# Substitutions in an antibody Fv against a Deferribacterales PAS domain-containing protein

Target, a PAS domain-containing protein from Deferribacterales: MIGIGFDKLDELTDGVFYVDNKRRILFWNRGAEEITGYLKSECVGKMCFDDLLRHADHCGKELCRTDCPMQKTLKDGKPRELDAFLLNKRGERLPCTVSIKPLYDSTGAIRGATENFSLR

Starting Fv, with VH and VL each numbered sequentially: VH: EVKLVESGGGLVKPGGSLKLSCAASGFTILYYAMSWVRQTADKRLEWVASIIGDGFQAYSGSVKGRFTISRDIARNILYLQMSSLRSEDTAMYYCARGPDFFPTIEYWGQGTLVTVSA VL: DVVVTQTPLSLPVSLGDQASISCRSSQSLQAENGNNFLEWYLQKPGQSPKLLIYKASDRASGVPDRFSGSGSGTDFTLKISRVEAEDLGVYYCFQDYDYPLTFGGGTKLEIK

The predicted pose of the binder on its target:
């Protein structure tokens, strides 16, 4: 399942991170570092809904506070794709396409989720 | 075949330090949750620490600040650095691996005995 | 911290009996998707623990079907339908839902 591909994920220009069922960040690839300016050492262990990325929609509404797509995917297992604005380390909102998918453990149960994001 | 072989246990005085090693074979430790679990003489089990993914580390309250879990990915070795040892740290220490990236424990080594005594 | 409590601490049985062991959690172990993150282990004398049941009810590879796990939320049960000599040892529940991860105190299954 996850036992392959960490080094391949660092070859992507896209940002990729994984969370567990409590939305704790367990993995943060090189693309995520380059896009956001946050190093993996600053992100791993933190909750993705804290003041790290602060995903927002086109109107500036912070998605993780009221209508978190990540939490919805953790509950129902449905993939999600949306346009959002992510806050980088310099305080700039970056327009991104965000893709969220359930992350299955070796027994087929949802135990986390993955997010891919790319600059528009 | 998954294999976990612990070493580095022994007799140490209170306040001392000891570093345990776990040589892993049959898999790459980077891709699995790796843990230390200890068992005291009364047969109680206590999860000690885990390291997962890009280095997320978690510790039981009883060892936090005194023990450090780490790994050498190139050599496929898991470590537990123990400092400020106390008599209640006396236990058989097991290296453990989950079936995947999440911290379920599936495989256990044979254990290495740590005795903390004056 | 999540505390898991096993009962009984000792369970004397005759071979062929059914055995039942309870594990109760101080907090729900059920995720939003409905999965319960509780495991059962058996440690036979002189051996390392071995996984029997994960996610409350799923048998690990090679575990006989006389072992079954059930329960959700805070209350969990391990049953052995017909105890055999190789089933003797100490049984532990373990929660891996929230850190710190925690074991129950153990239940010794032994011959009357």

All structures and binding effects described here come from computation rather than measurement.

## VH D100->H

Once VH D100->H is introduced, predicted binding becomes far weaker. The aspartate, in CDR-H3, hydrogen-bonds to the side chain and backbone of target S106, despite the like charge of nearby target D105. The variant cannot be placed confidently on the target, perhaps because a bulkier ring cannot reproduce those bonds.

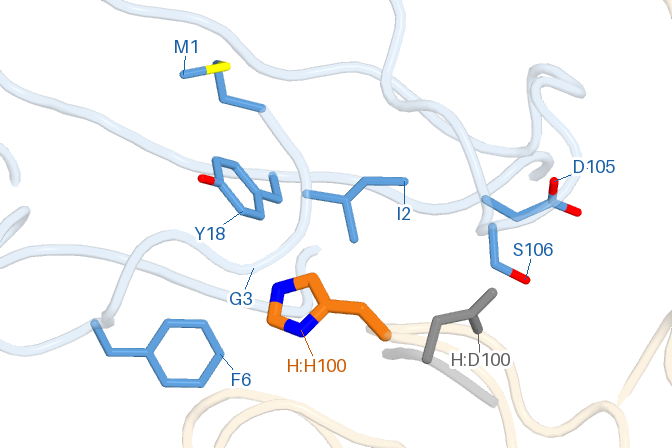
VH D100->H near target D105 and S106, with the old side chain gray, the new one orange and target residues blue. Throughout, dashed lines are the polar contacts of just the one model drawn; some don't hold up in repeat predictions, and the text doesn't count them.

## VH F102->Q

The binder with VH F102->Q is predicted to fall far short of the best design so far, still the starting Fv. This CDR-H3 phenylalanine packs against target D20, L26, L103, D105 and R111. No reliable complex emerges with glutamine, suggesting that a flexible, polar side chain cannot replace the ring.

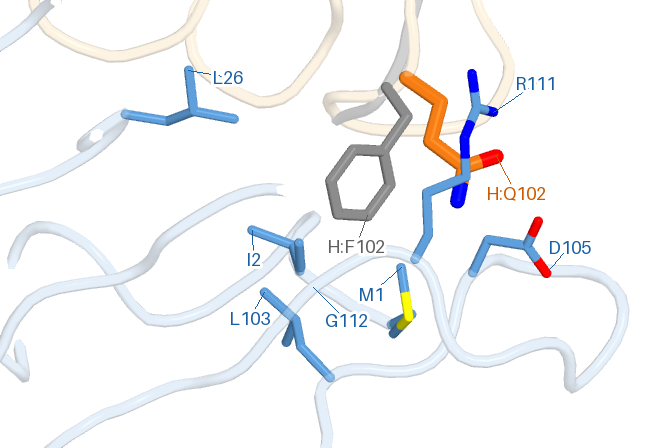
VH F102->Q, laid onto the earlier pose, with target L26, L103, D105 and R111.

## VH D54->A

The VH D54->A variant is about equal to the best design so far in predicted binding. In CDR-H2, the aspartate makes a salt bridge with target K40 and hydrogen-bonds to the backbone of target W28, while its own backbone pairs with target L26. Alanine retains only the packing on target F27. Elsewhere, VH F56 gains target V44, and VL K55 loses its salt bridge to target D105. The aspartate's polar contacts appear dispensable, but alanine is not kept.

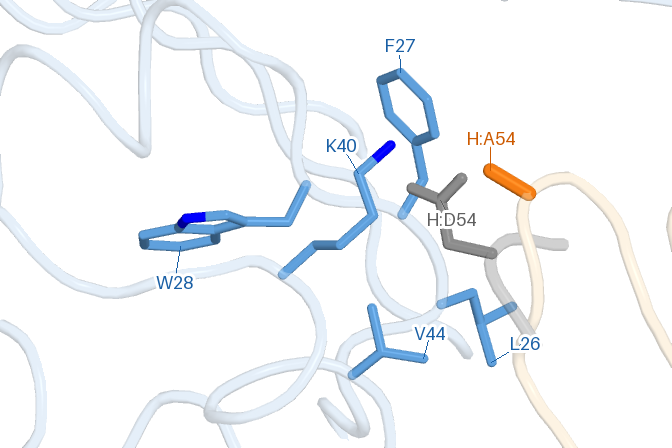
VH D54->A with target L26, F27, W28 and K40.

## VH F102->M

The VH F102->M variant's modelled grip on the target is far looser than before, and its placement is uncertain. Methionine is hydrophobic, yet fares as poorly as glutamine. The site between target L26, L103 and R111 therefore probably needs the ring's flat, rigid shape as well.

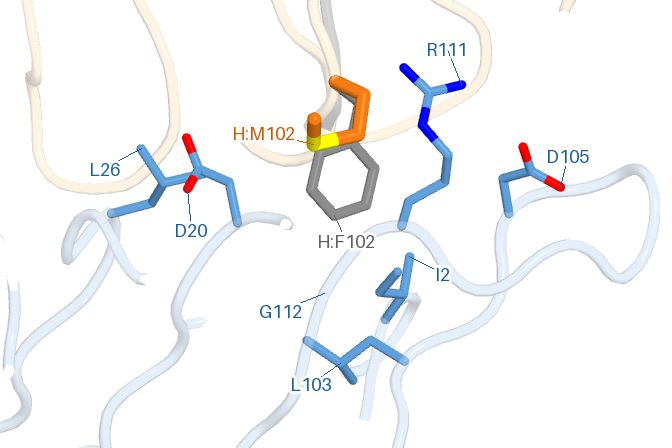
VH F102->M with target D20, L26, L103 and R111.

## VH P103->G

With VH P103->G, the binder is predicted to bind more tightly. Proline and glycine alike only graze target R111. The variant also loses the hydrogen bond from VH T104 to target R111 and the salt bridge from VL K55 to target D105, so contacts do not explain the gain. Glycine may let CDR-H3 adopt a less strained conformation. This becomes the best design so far.

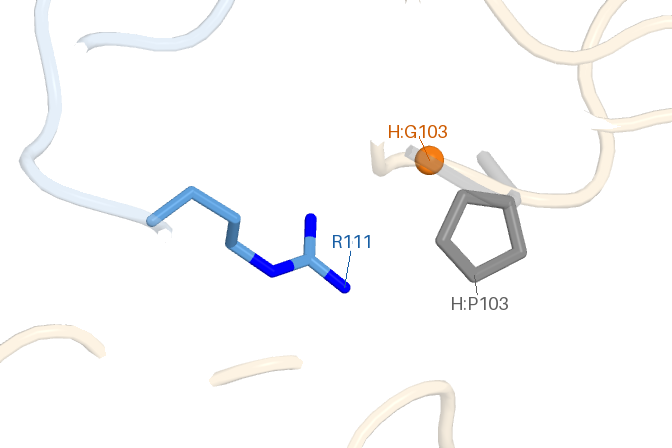
VH P103->G beside target R111.

## VH F101->M

The binder with VH F101->M is expected to underperform the best design so far. This CDR-H3 phenylalanine covers target I2, F6, Y18 and L26, whereas methionine reaches only the last two. Nearby, VH Y31 shifts from target G3 to G5. Poorer coverage of the hydrophobic patch plausibly accounts for the loss in this design.

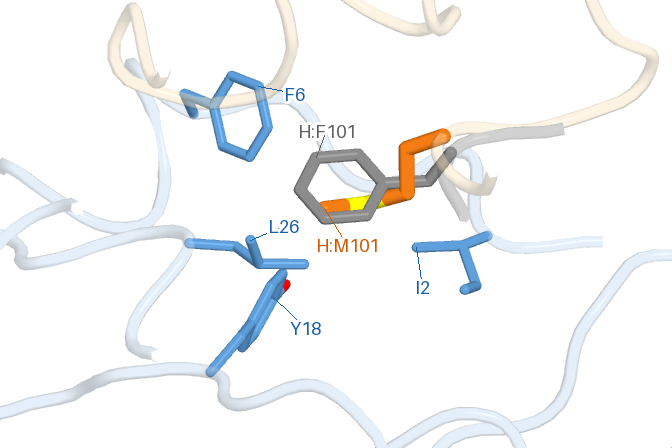
VH F101->M with target I2, F6, Y18 and L26.

## VH I52->K

The VH I52->K variant is predicted to be a far weaker binder than the best design so far. The CDR-H2 isoleucine rests against target L26, and lysine yields no dependable binding geometry. A charge beside that nonpolar surface is probably costly to bury.

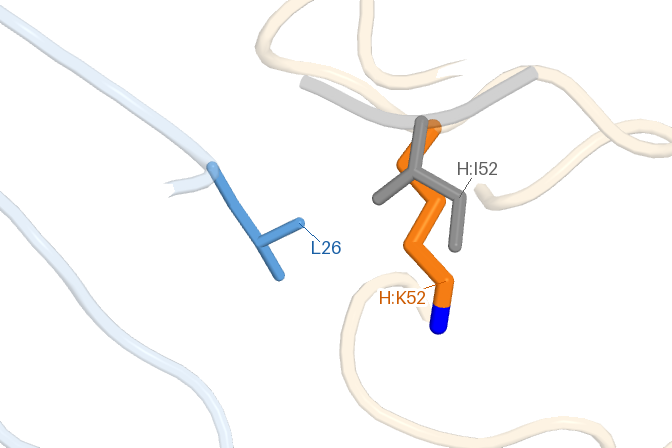
VH I52->K, laid onto the earlier pose, beside target L26.

## VH F101->D

The computed grip of the VH F101->D variant is far looser than before, with no confidently modelled complex. Aspartate removes the ring from the hydrophobic patch around target Y18 and adds a charge, which may explain why it fares worse than methionine.

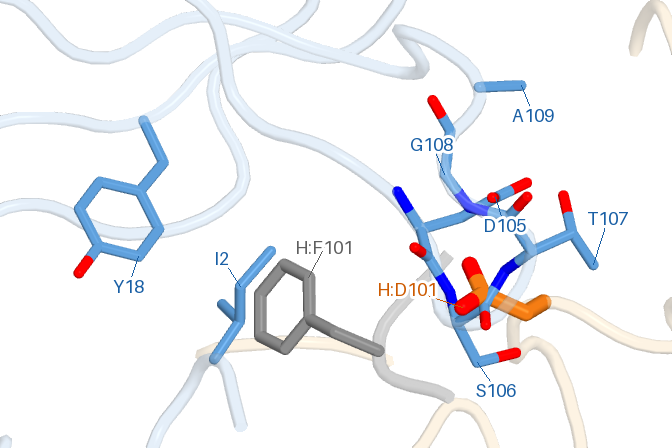
VH F101->D, laid onto the earlier pose, with target I2, Y18 and D105 through A109.

## VH Y31->F

Introducing VH Y31->F makes the binder weaker in the prediction. The CDR-H1 tyrosine now lies against target G3 and I4. Phenylalanine keeps only the G3 contact, although VL N33 gains packing on target I110. The hydroxyl has no identified hydrogen bond, so reduced packing on the target's N-terminus is a tentative explanation.

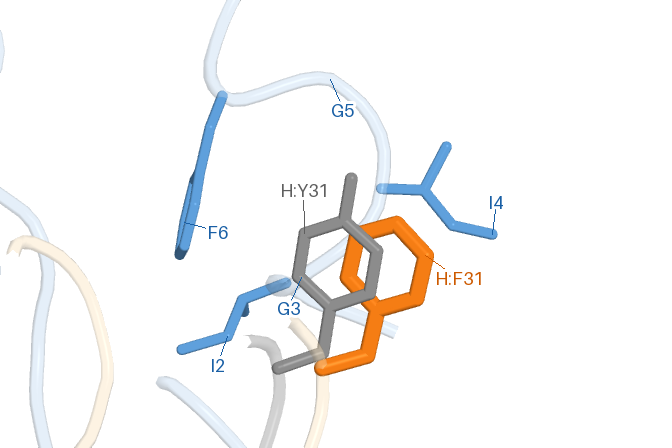
VH Y31->F with target I2 through F6.

## VL N33->S

The binder with VL N33->S is predicted to outbind the best design so far. The CDR-L1 asparagine hydrogen-bonds to the backbone of target I110, while serine packs against that residue instead. VL N35 and VL F37 gain contact with target A109, and VL K55 trades its A109 contact for a hydrogen bond to the backbone of target T107. VL D98 loses its salt bridge to target K22. The smaller side chain may let the loop settle closer. Serine is carried forward alongside VH G103.

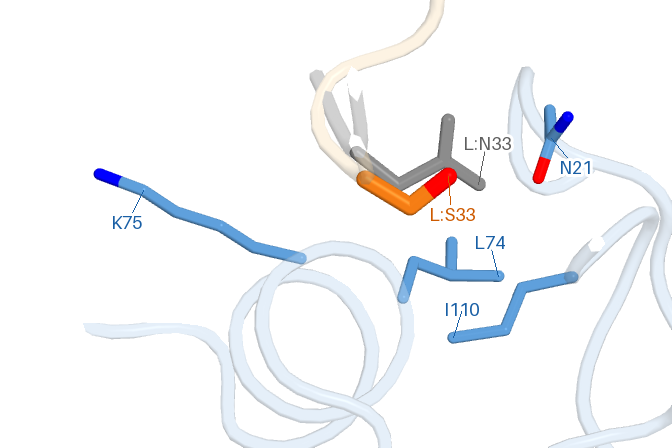
VL N33->S with target N21, L74, K75 and I110.

## VH G53->P, VH D54->M, VL E32->P and VL Y97->N

The variant combining VH G53->P, VH D54->M, VL E32->P and VL Y97->N is a stronger predicted binder than the best design so far. VH M54 gives up the aspartate's polar bonds and spreads across target F6, Y18, L26 and F27, a surface suited to a long nonpolar side chain. VH F101 meanwhile leaves target Y18, and VH F102 leaves target I2. VH P53 just brushes target F6, as glycine did target L26.

VL P32 loses glutamate's hydrogen bond to target Q71 but adds packing on target N21 and L74 while keeping K75. Its neighbor VL S33 gains a backbone hydrogen bond with target L74. In CDR-L3, VL N97 retains little of tyrosine's contact with target K22. Better nonpolar packing may underlie the gain, but no single substitution can be credited. All four are carried forward.

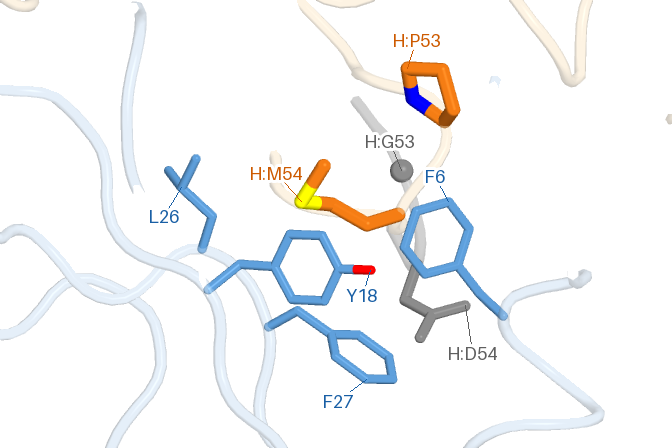
VH D54->M and VH G53->P, with the old binder laid onto the new pose, near target F6, Y18, L26 and F27.

## VH F101->M in the updated design

This time, the VH F101->M variant's predicted grip is about as tight as before. Phenylalanine now packs only on target M1. Methionine makes marginal contact with target F6, and VL K55 gains packing on target T107. With VH M54 covering the hydrophobic patch, the ring probably matters less than it did earlier. Phenylalanine stays.

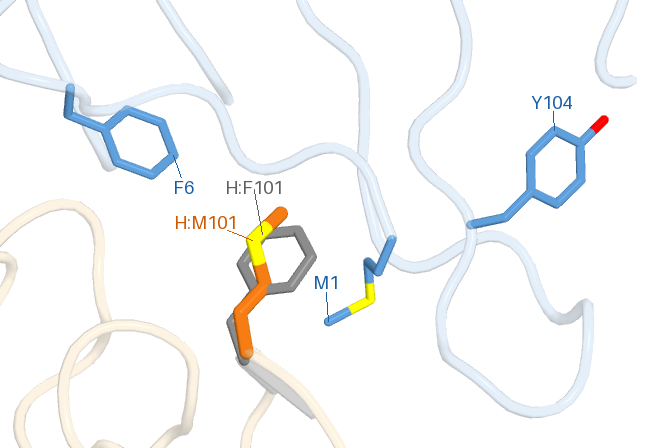
VH F101->M with target M1, F6 and Y104.

## VH I52->L

Once VH I52->L is introduced, predicted binding is essentially unchanged. Leucine touches target L26 more lightly than isoleucine does. VH F102 gains target L103, while VH M54 loses target Y18. Given the lysine result, nonpolar character seems to matter more here than branching. Isoleucine is retained.

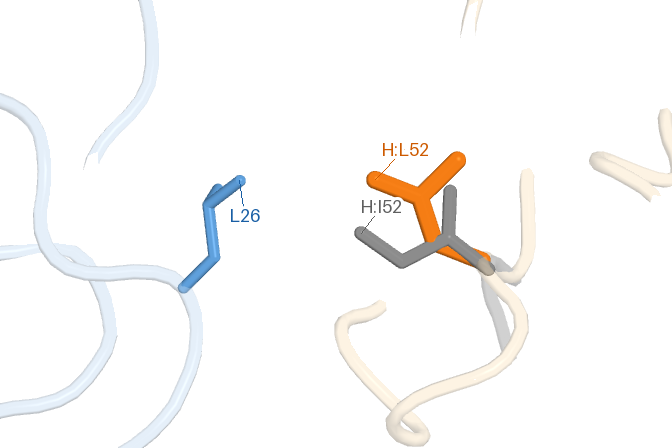
VH I52->L beside target L26.

## VH F102->Y, VL F37->L, VL Y54->F and VL D98->W

The binder with VH F102->Y, VL F37->L, VL Y54->F and VL D98->W is predicted to trail the best design so far by a wide margin. Beforehand, VH F102 and VL F37 both pack on target R111, and framework residue VL Y54 rests on target T107. VL D98 packs on target K22 and forms a salt bridge with target R24. The variant has no trustworthy placement. Altering both rings around target R111 or removing the acid could be responsible, but these effects cannot be separated.

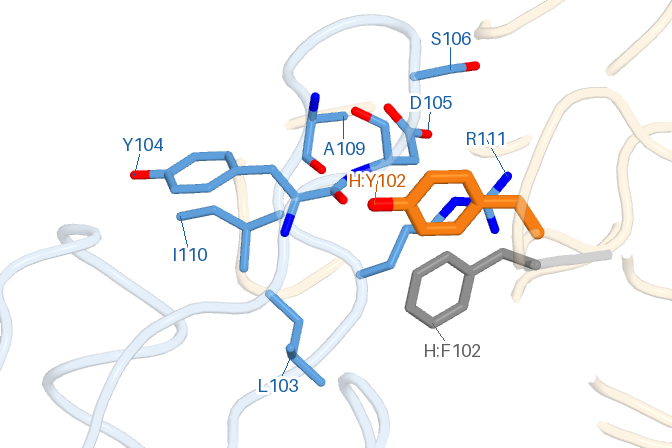
VH F102->Y, laid onto the earlier pose, with target L103, D105 and R111.

## Final design

The best design overall carries VH G53->P, VH D54->M, VH P103->G, VL E32->P, VL N33->S and VL Y97->N. It is predicted to bind far better than the starting Fv, with a confidently modelled interface.

Final sequence: VH: EVKLVESGGGLVKPGGSLKLSCAASGFTILYYAMSWVRQTADKRLEWVASIIPMGFQAYSGSVKGRFTISRDIARNILYLQMSSLRSEDTAMYYCARGPDFFGTIEYWGQGTLVTVSA VL: DVVVTQTPLSLPVSLGDQASISCRSSQSLQAPSGNNFLEWYLQKPGQSPKLLIYKASDRASGVPDRFSGSGSGTDFTLKISRVEAEDLGVYYCFQDNDYPLTFGGGTKLEIK

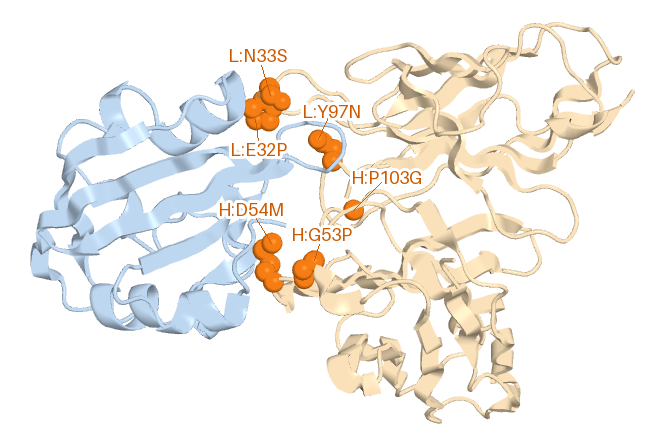
The final complex, with the target pale blue, the binder pale orange and side chains that differ from the start as orange spheres.

## What the predictions favor

The predictions favor nonpolar coverage of target F6, Y18, L26 and F27, supplied by methionine at VH 54, isoleucine or leucine at VH 52, and phenylalanine at VH 56. The ring at VH 101 matters while it covers this patch itself. Phenylalanine is preferred at VH 102, against target R111, and aspartate at VH 100, bonded to target S106. In the final model, target R111 also engages VH T104, VL F37 and VL D96, while VL D98 pairs with target R24.

Small residues are favored at VH 103 (glycine) and VL 33 (serine). The prolines, VH M54 and VL N97 are supported only as a group. The predictions argue against lysine at VH 52, aspartate at VH 101, histidine at VH 100, flexible replacements for VH F102, and removal of the VH Y31 hydroxyl.